# Substitutions in a minibinder against a Streptomyces acyl carrier protein

Target, a Streptomyces acyl carrier protein: MWDVTFEKVLRASLRGLPDQVDLEADALLTRFGLDSLATVGLIAALEEAYAVVIPDEAVNPMNFRTPRTIWTVLSAARGEPTEAAG

Starting minibinder, 91 residues: DSEERIKRIFRKGLAFFKGWAKELKEEKDPEEFEELYREFIEDAERIEELLERLAKEAKDEERRFIVEEFIEEFKEIFYEAIEEIEKKFKQ

Predicted complex (target, then binder):
Amino acid sequence: MWDVTFEKVLRASLRGLPDQVDLEADALLTRFGLDSLATVGLIAALEEAYAVVIPDEAVNPMNFRTPRTIWTVLSAARGEPTEAAG
Amino acid sequence: DSEERIKRIFRKGLAFFKGWAKELKEEKDPEEFEELYREFIEDAERIEELLERLAKEAKDEERRFIVEEFIEEFKEIFYEAIEEIEKKFKQ
Repeated sequence: MWDVTFEKVLRASLRGLPDQVDLEADALLTRFGLDSLATVGLIAALEEAYAVVIPDEAVNPMNFRTPRTIWTVLSAARGEPTEAAG
Repeated sequence: DSEERIKRIFRKGLAFFKGWAKELKEEKDPEEFEELYREFIEDAERIEELLERLAKEAKDEERRFIVEEFIEEFKEIFYEAIEEIEKKFKQ
């Protein structure tokens, strides 16, 4: 469903998820420590990894509850990549 | 610029926290509300502790001023949410 980069970045923001256990698309990520601070770190890591900007309007608990919803937000941001470099 | 990145990070954190407050105010199920309220308070405590530590450990006045502005915005969001919640409970 998502690529390897997404999984690596997301797993780095989680706690208590063994490497050999699959990350289910509808898993509730608060169970693995994804609070407001961890979410901000995740957003920064995703923006860096994919060279995109996640708009503030998309930053809310509903969009960051599961891997599926996070991937949806990221995919929407990737549909309009930020290429206005200097 | 690292200053612009720091400001962007804080704004996203405030937006996420404001989203918590909105979801909490709109929750109608008493059991779900209680769980969300508990999470909201714990999340707020962690945010406040981090921001206050960052302000105390700021390397210069510019950094400290930026953090202090975000502390004020955070407190405003938090207290507005608590006031609205207390009105709901006192019905």

The site combines a largely nonpolar surface (target L37, V40, I43, V59 and P61) with polar S36 and T39, acidic D35, E47 and D56, and basic R65. From binder helix 1, I9 rests on target V40, K12 pairs with target E47 and D56, F16 spans target S36, T39 and V59 to P61, W20 covers target P61, and E23 pairs with target R65. From helix 2, D43 hydrogen-bonds to target S36, R46 pairs with target D35, and L50 meets target L37.

All structures and changes in binding here are computed predictions, not measurements. Each mutant is built on and compared with the working design, the best so far.

## R11Y, F16Q, E23Y and I47Q

With R11Y, F16Q, E23Y and I47Q together, computed binding goes down sharply. No reliable complex emerges. Losing the broad nonpolar contact of binder F16 or the salt bridge from E23 to target R65 could matter, but no substitution is isolated.

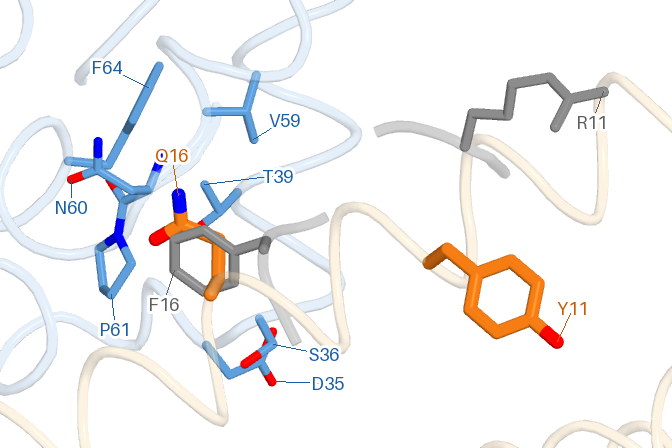
F16Q and R11Y near target S36, T39, V59 and P61, with old side chains gray, new ones orange and target residues blue. These views use one predicted model apiece and draw its polar contacts as dashes; a bond that most other predictions lack is treated as absent in the text.

## I9F

I9F greatly improves predicted binding and is carried forward. The isoleucine touches only target V40, while phenylalanine reaches L37 too, probably covering this hydrophobic patch more fully. The binder also shifts: its F10 meets target L37 and its F17 gains a backbone hydrogen bond to target S36, although its K12 lets go of target I43, E47 and I54.

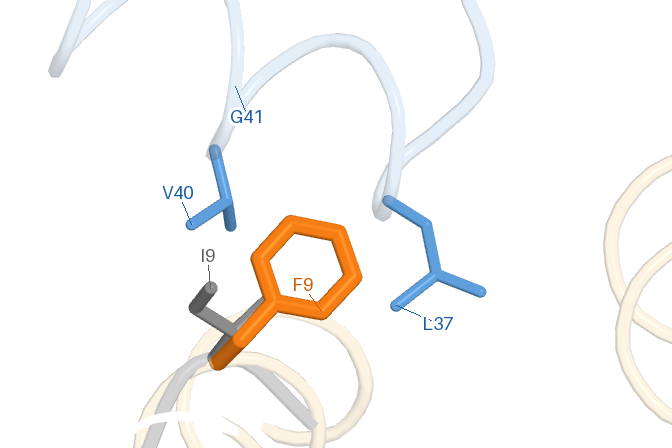
I9F beside target L37, V40 and G41, with the old binder laid onto the new pose.

## R8K and W20F

The R8K and W20F mutant comes out far behind in the prediction. Neither residue at binder position 8 holds a steady target contact. Binder W20 lies against target P61 and R65, whereas phenylalanine only grazes P61, so the smaller ring is the likelier cause.

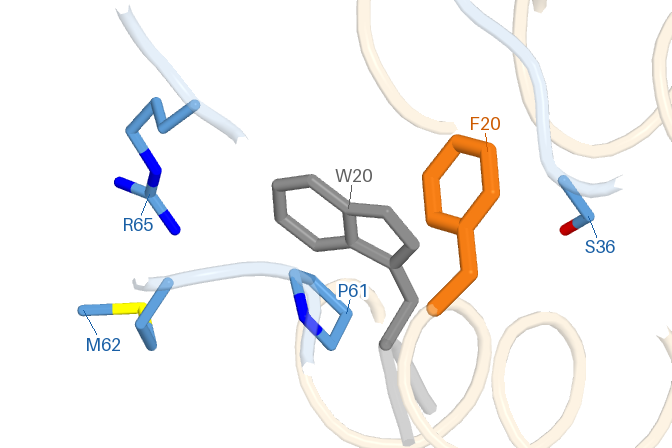
W20F near target S36, P61, M62 and R65.

## K12R

K12R alone is predicted to be very harmful. Arginine keeps the contact with target V40 and adds salt bridges to target E47 and D56 and a hydrogen bond to the I54 backbone. These gains do not explain the result, though binder F17, W20 and E35 lose contacts with target S36, R65 and L28, respectively.

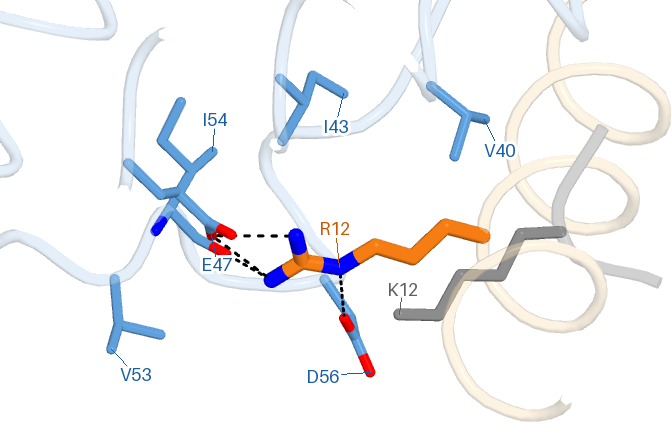
K12R among target V40, E47, I54 and D56.

## K12R and W20F

Combining K12R with W20F strongly reduces predicted binding. Arginine again reaches target E47 and D56, while phenylalanine gives up target R65 and only skims P61. The pose moves, and binder F10 leaves target L37. The new salt bridges apparently cannot offset the disruption.

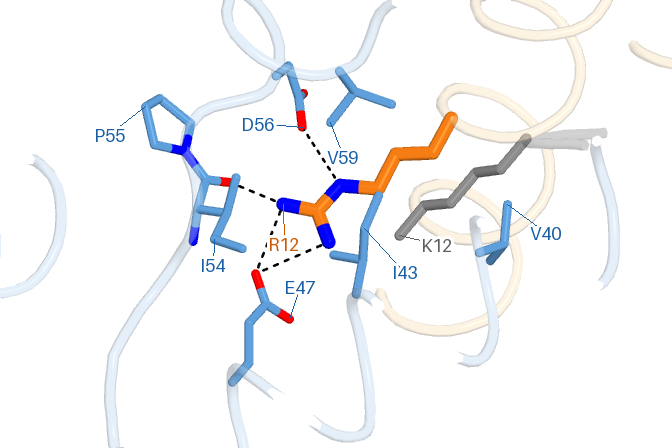
K12R with target V40, E47, D56 and V59.

## F17T and D43N

Computed binding falls steeply with F17T and D43N, and the binder cannot be placed with confidence. In the working design, binder F17 and D43 both hydrogen-bond to target S36. Asparagine removes a like charge near target D35, but may be a poorer partner for S36. Loss of the F17 ring could also contribute.

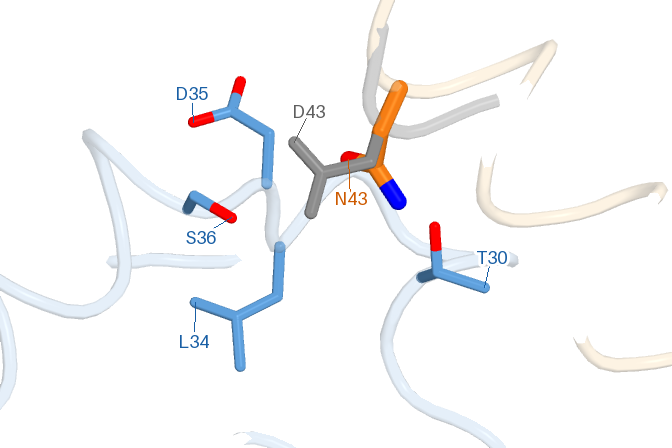
D43N near target T30, D35 and S36, with the mutant laid onto the earlier design's pose.

## F16I, F17L, E35S and L50Y

The set F16I, F17L, E35S and L50Y comes out behind in the prediction. In a shifted pose, binder I16 retains target S36, T39 and V59 but misses N60, P61 and F64, perhaps because it is short and branched. Binder L17 and S35 lose the contacts with target S36 and L28, while Y50 gains a firmer one with target L37.

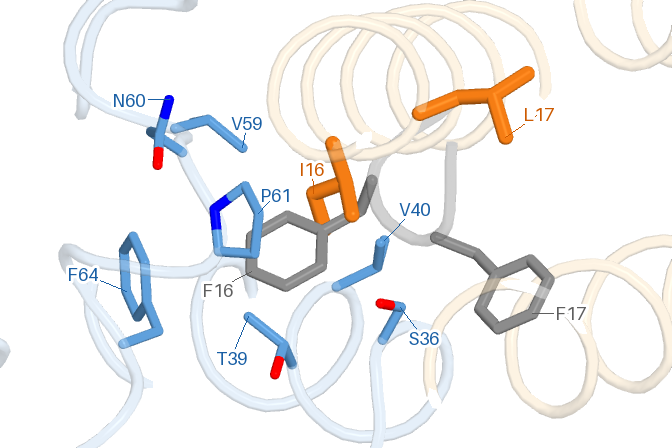
F16I and F17L near target S36, T39, V59, P61 and F64.

## F10L and L36F

Predicted binding is much reduced by F10L and L36F. Leucine at binder position 10 scarcely reaches target L37, while the new ring at 36 keeps target M62 and adds R65. Thinner coverage of L37 may contribute, but these modest contact changes hardly explain so large a drop.

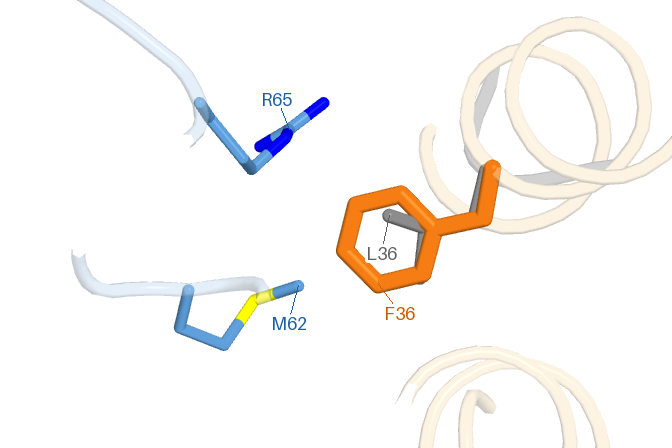
L36F beside target M62 and R65.

## G13Q, F17R, D43E and I47A

Together, G13Q, F17R, D43E and I47A are predicted to be severely harmful, leaving no trustworthy pose. Binder G13 sits close to target S36, L37 and V40, where glutamine may not fit. The other substitutions alter residues that hydrogen-bond to target S36 or lean on L37, so several causes are possible.

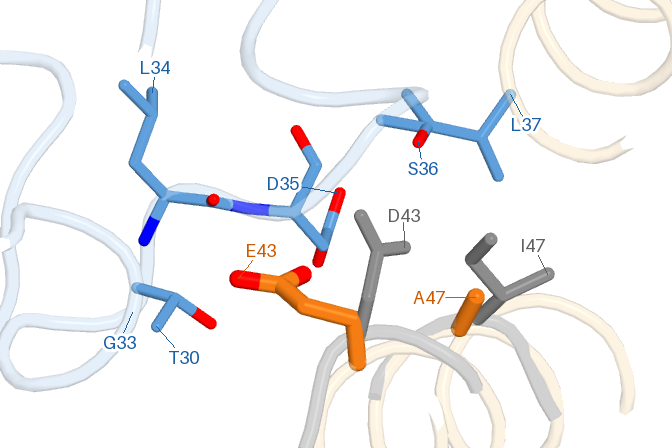
D43E and I47A near target D35, S36 and L37, with the mutant laid onto the earlier design's pose.

## W20F and E23I

W20F with E23I sends computed binding far down. Binder F20 keeps target P61 but loses R65, while I23 adds target N60 and P61 to the existing M62 contact. The accompanying shift may be the real cost: binder F9 and F10 leave target L37, and F16 leaves target F64.

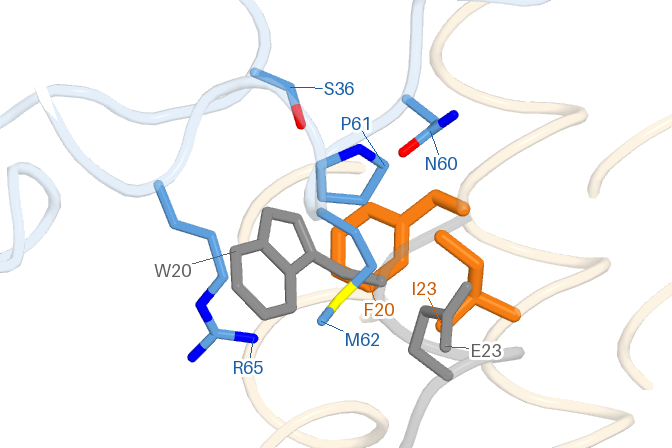
W20F and E23I near target N60, P61, M62 and R65.

## E39Y and I47V

The prediction puts E39Y with I47V far behind the working design. Binder E39 touches target L28 and T30 and forms a salt bridge with R65, whereas tyrosine merely brushes T30. Valine at binder position 47 still meets target L37, which points to the lost glutamate without proving it responsible.

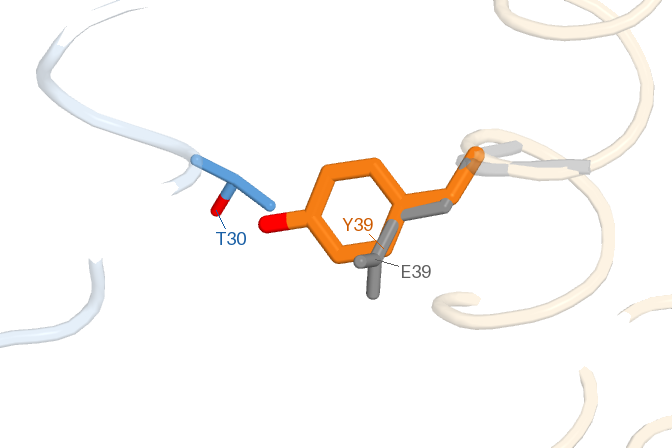
E39Y beside target T30, with the old binder laid onto the new pose.

## G13N, F16T, E35W and E42D

With G13N, F16T, E35W and E42D, predicted binding is greatly reduced and no dependable complex forms. Asparagine may crowd the target near S36 and V40, and threonine is probably too small to replace the binder's F16 ring. Contacts from binder E35 to target L28 and from E42 to target R31 are also at risk.

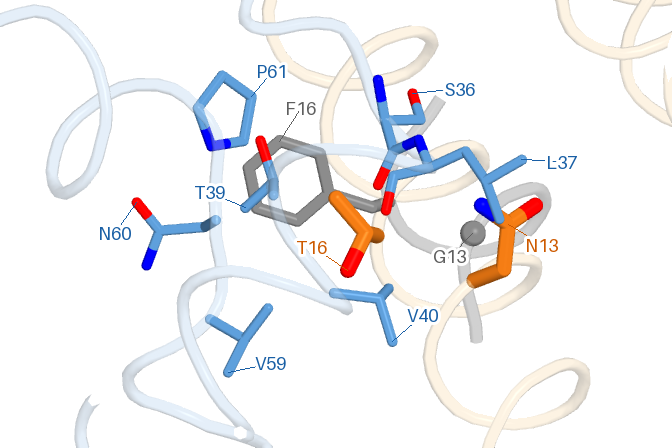
F16T and G13N near target S36, L37, V40 and V59.

## F17I and W20A

F17I plus W20A is predicted to be highly harmful. Binder position 17 loses its backbone hydrogen bond to target S36, and A20 touches target P61 but not R65. As the pose shifts, contacts with target L37, V40 and F64 thin out, suggesting that one or both aromatic residues help seat helix 1.

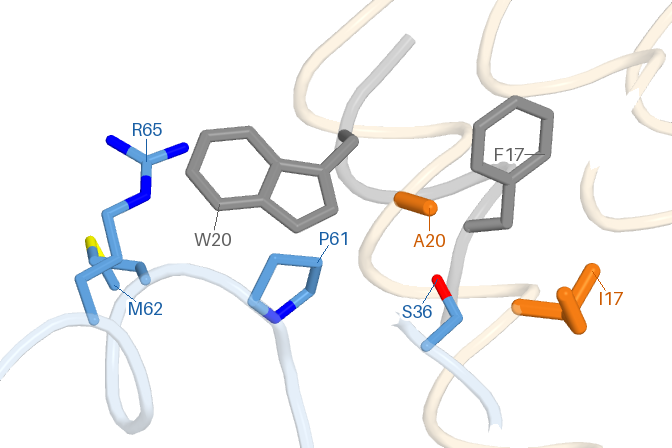
W20A and F17I near target S36, P61 and R65.

## F16M, E35Q, E42D and R46S

Computed binding goes up with F16M, E35Q, E42D and R46S, and all four join I9F in the working design. Methionine, long and flexible, keeps the phenylalanine's target contacts except F64. The helix 2 substitutions give up contact with target L28, a salt bridge to R31 and hydrogen bonds to T30.

Elsewhere, binder K12 and E23 gain salt bridges to target E47 and R65, and binder W20 trades target R65 for T30. These gains may outweigh the losses, but this mutant cannot assign credit to any one substitution.

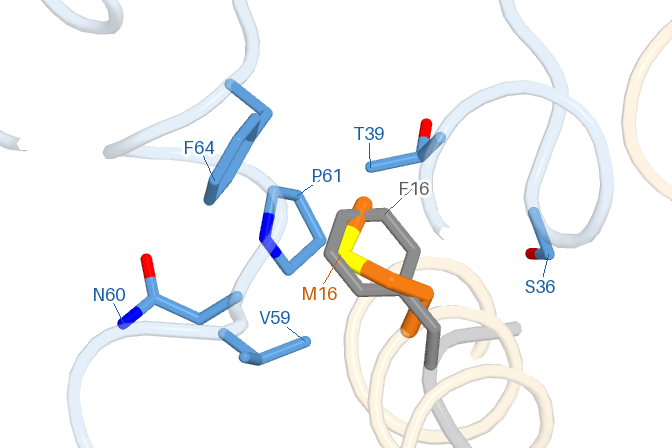
F16M among target S36, T39, V59, P61 and F64.

## K12R and E23I

K12R with E23I comes out ahead in the prediction, and both are kept. Arginine retains target V40, V59 and E47, adding a salt bridge to D56 and a hydrogen bond to the I54 backbone. Isoleucine stays against target P61, a plausible nonpolar match, and gives up the R65 salt bridge. Both substitutions appear in earlier mutants that fall behind, so their value seems to depend on each other or on the changed background.

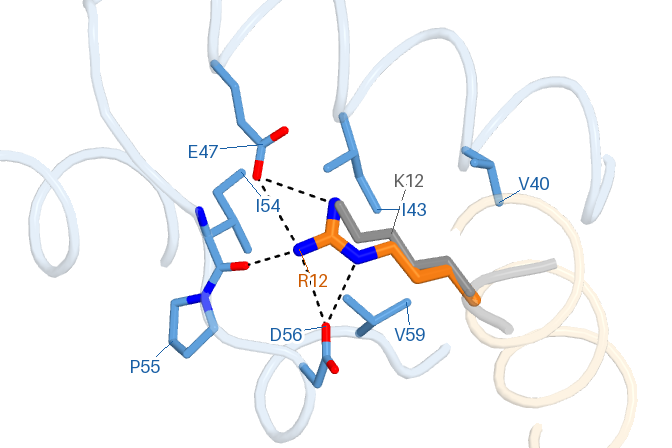
K12R with target V40, E47, I54, D56 and V59.

## D43E

D43E by itself drives computed binding down sharply. Glutamate keeps the hydrogen bonds to target S36, adds one to the L37 backbone and remains near the like charge of D35. However, binder Q35 loses target R31 and binder E39 loses target T30. The longer side chain may disturb how helix 2 sits.

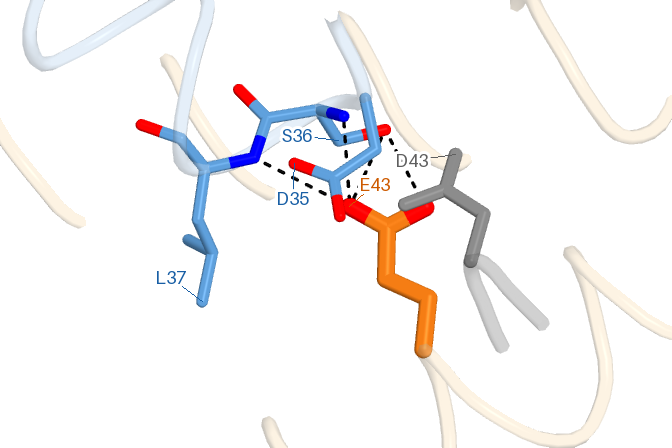
D43E beside target D35, S36 and L37.

## M16F and G19N

Predicted binding is heavily reduced by M16F with G19N. The restored ring regains target F64, and asparagine makes fuller contact with target P61 than glycine does. Yet binder R8 and R12 lose their salt bridges to target E47, and R12 loses the target I54 backbone. The local gains seem to come at the expense of this polar network.

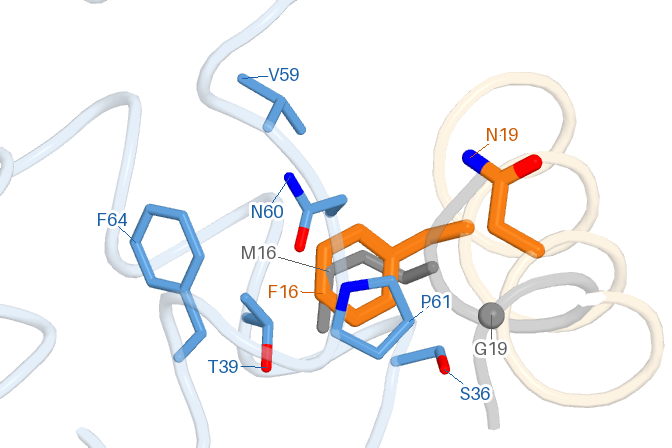
M16F and G19N near target T39, V59, P61 and F64.

## A15V and W20F

The pair A15V and W20F is predicted to be harmful. Valine, like alanine, only grazes target V59. Binder W20 rests on target T30 and P61, while phenylalanine just skims S36 and P61, again suggesting that the larger ring fits better.

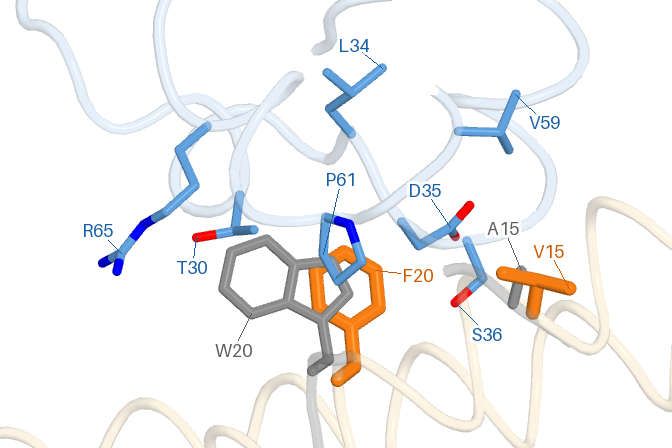
W20F and A15V near target T30, S36, V59 and P61.

## M16F

The lone reversion M16F reduces predicted binding. Phenylalanine adds target F64, but binder R8 and R12 again lose target E47, and R12 its hydrogen bond to target I54. This isolates a preference for methionine in this background, possibly because its flexibility accommodates those polar contacts. The larger drop when G19N is included suggests that asparagine carries its own cost.

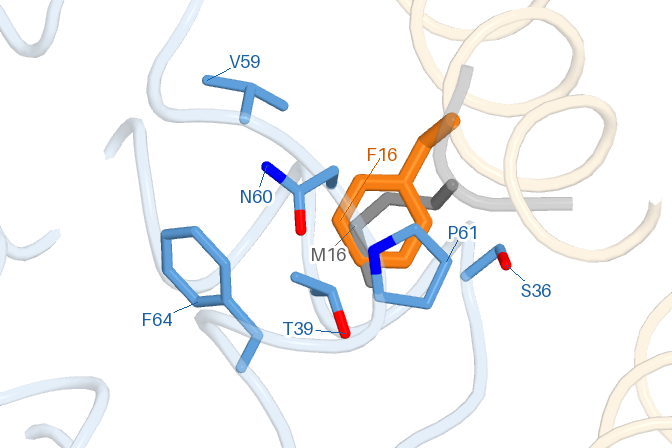
M16F among target S36, T39, V59, P61 and F64.

## The final design and what the predictions favor

The best design carries I9F, K12R, F16M, E23I, E35Q, E42D and R46S. It comes out far ahead of the start in the prediction, with a confidently modelled interface.

Final sequence: DSEERIKRFFRRGLAMFKGWAKILKEEKDPEEFEQLYREFIDDAESIEELLERLAKEAKDEERRFIVEEFIEEFKEIFYEAIEEIEKKFKQ

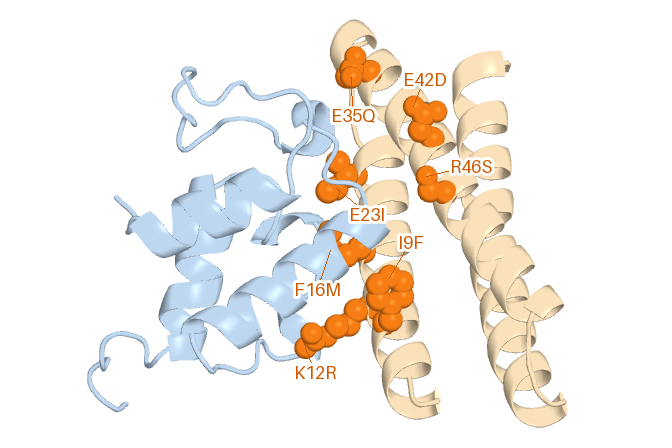
The whole final complex, with the target pale blue, the binder pale orange and side chains that differ from the start as orange spheres.

The predictions favor a broad nonpolar face on binder helix 1. Phenylalanine at position 9 covers target L37 and V40, and methionine at 16 stretches from target S36 and T39 to V59, N60 and P61; single substitutions support both. Tryptophan at 20 spans target T30 and P61, and every mutant replacing it falls behind, though always with other substitutions present. Binder I23 adds to the cover on target P61, and binder I47 and L50 to that on target L37.

Around this face, the predictions favor well-placed polar groups. Aspartate at binder position 43 hydrogen-bonds to target S36 despite the nearby D35. Binder R8 and R12 meet target E47, with R12 also reaching D56, while binder E32 and E39 pair with target R31. Arginine at 12 is favored only alongside E23I in the later background.

The predictions argue against glutamate at binder position 43 and, less directly, against short or polar residues at 16, larger residues at G13 or G19, and replacing F17. They also caution against judging a substitution by its own new contacts, since those can come with losses elsewhere on the interface.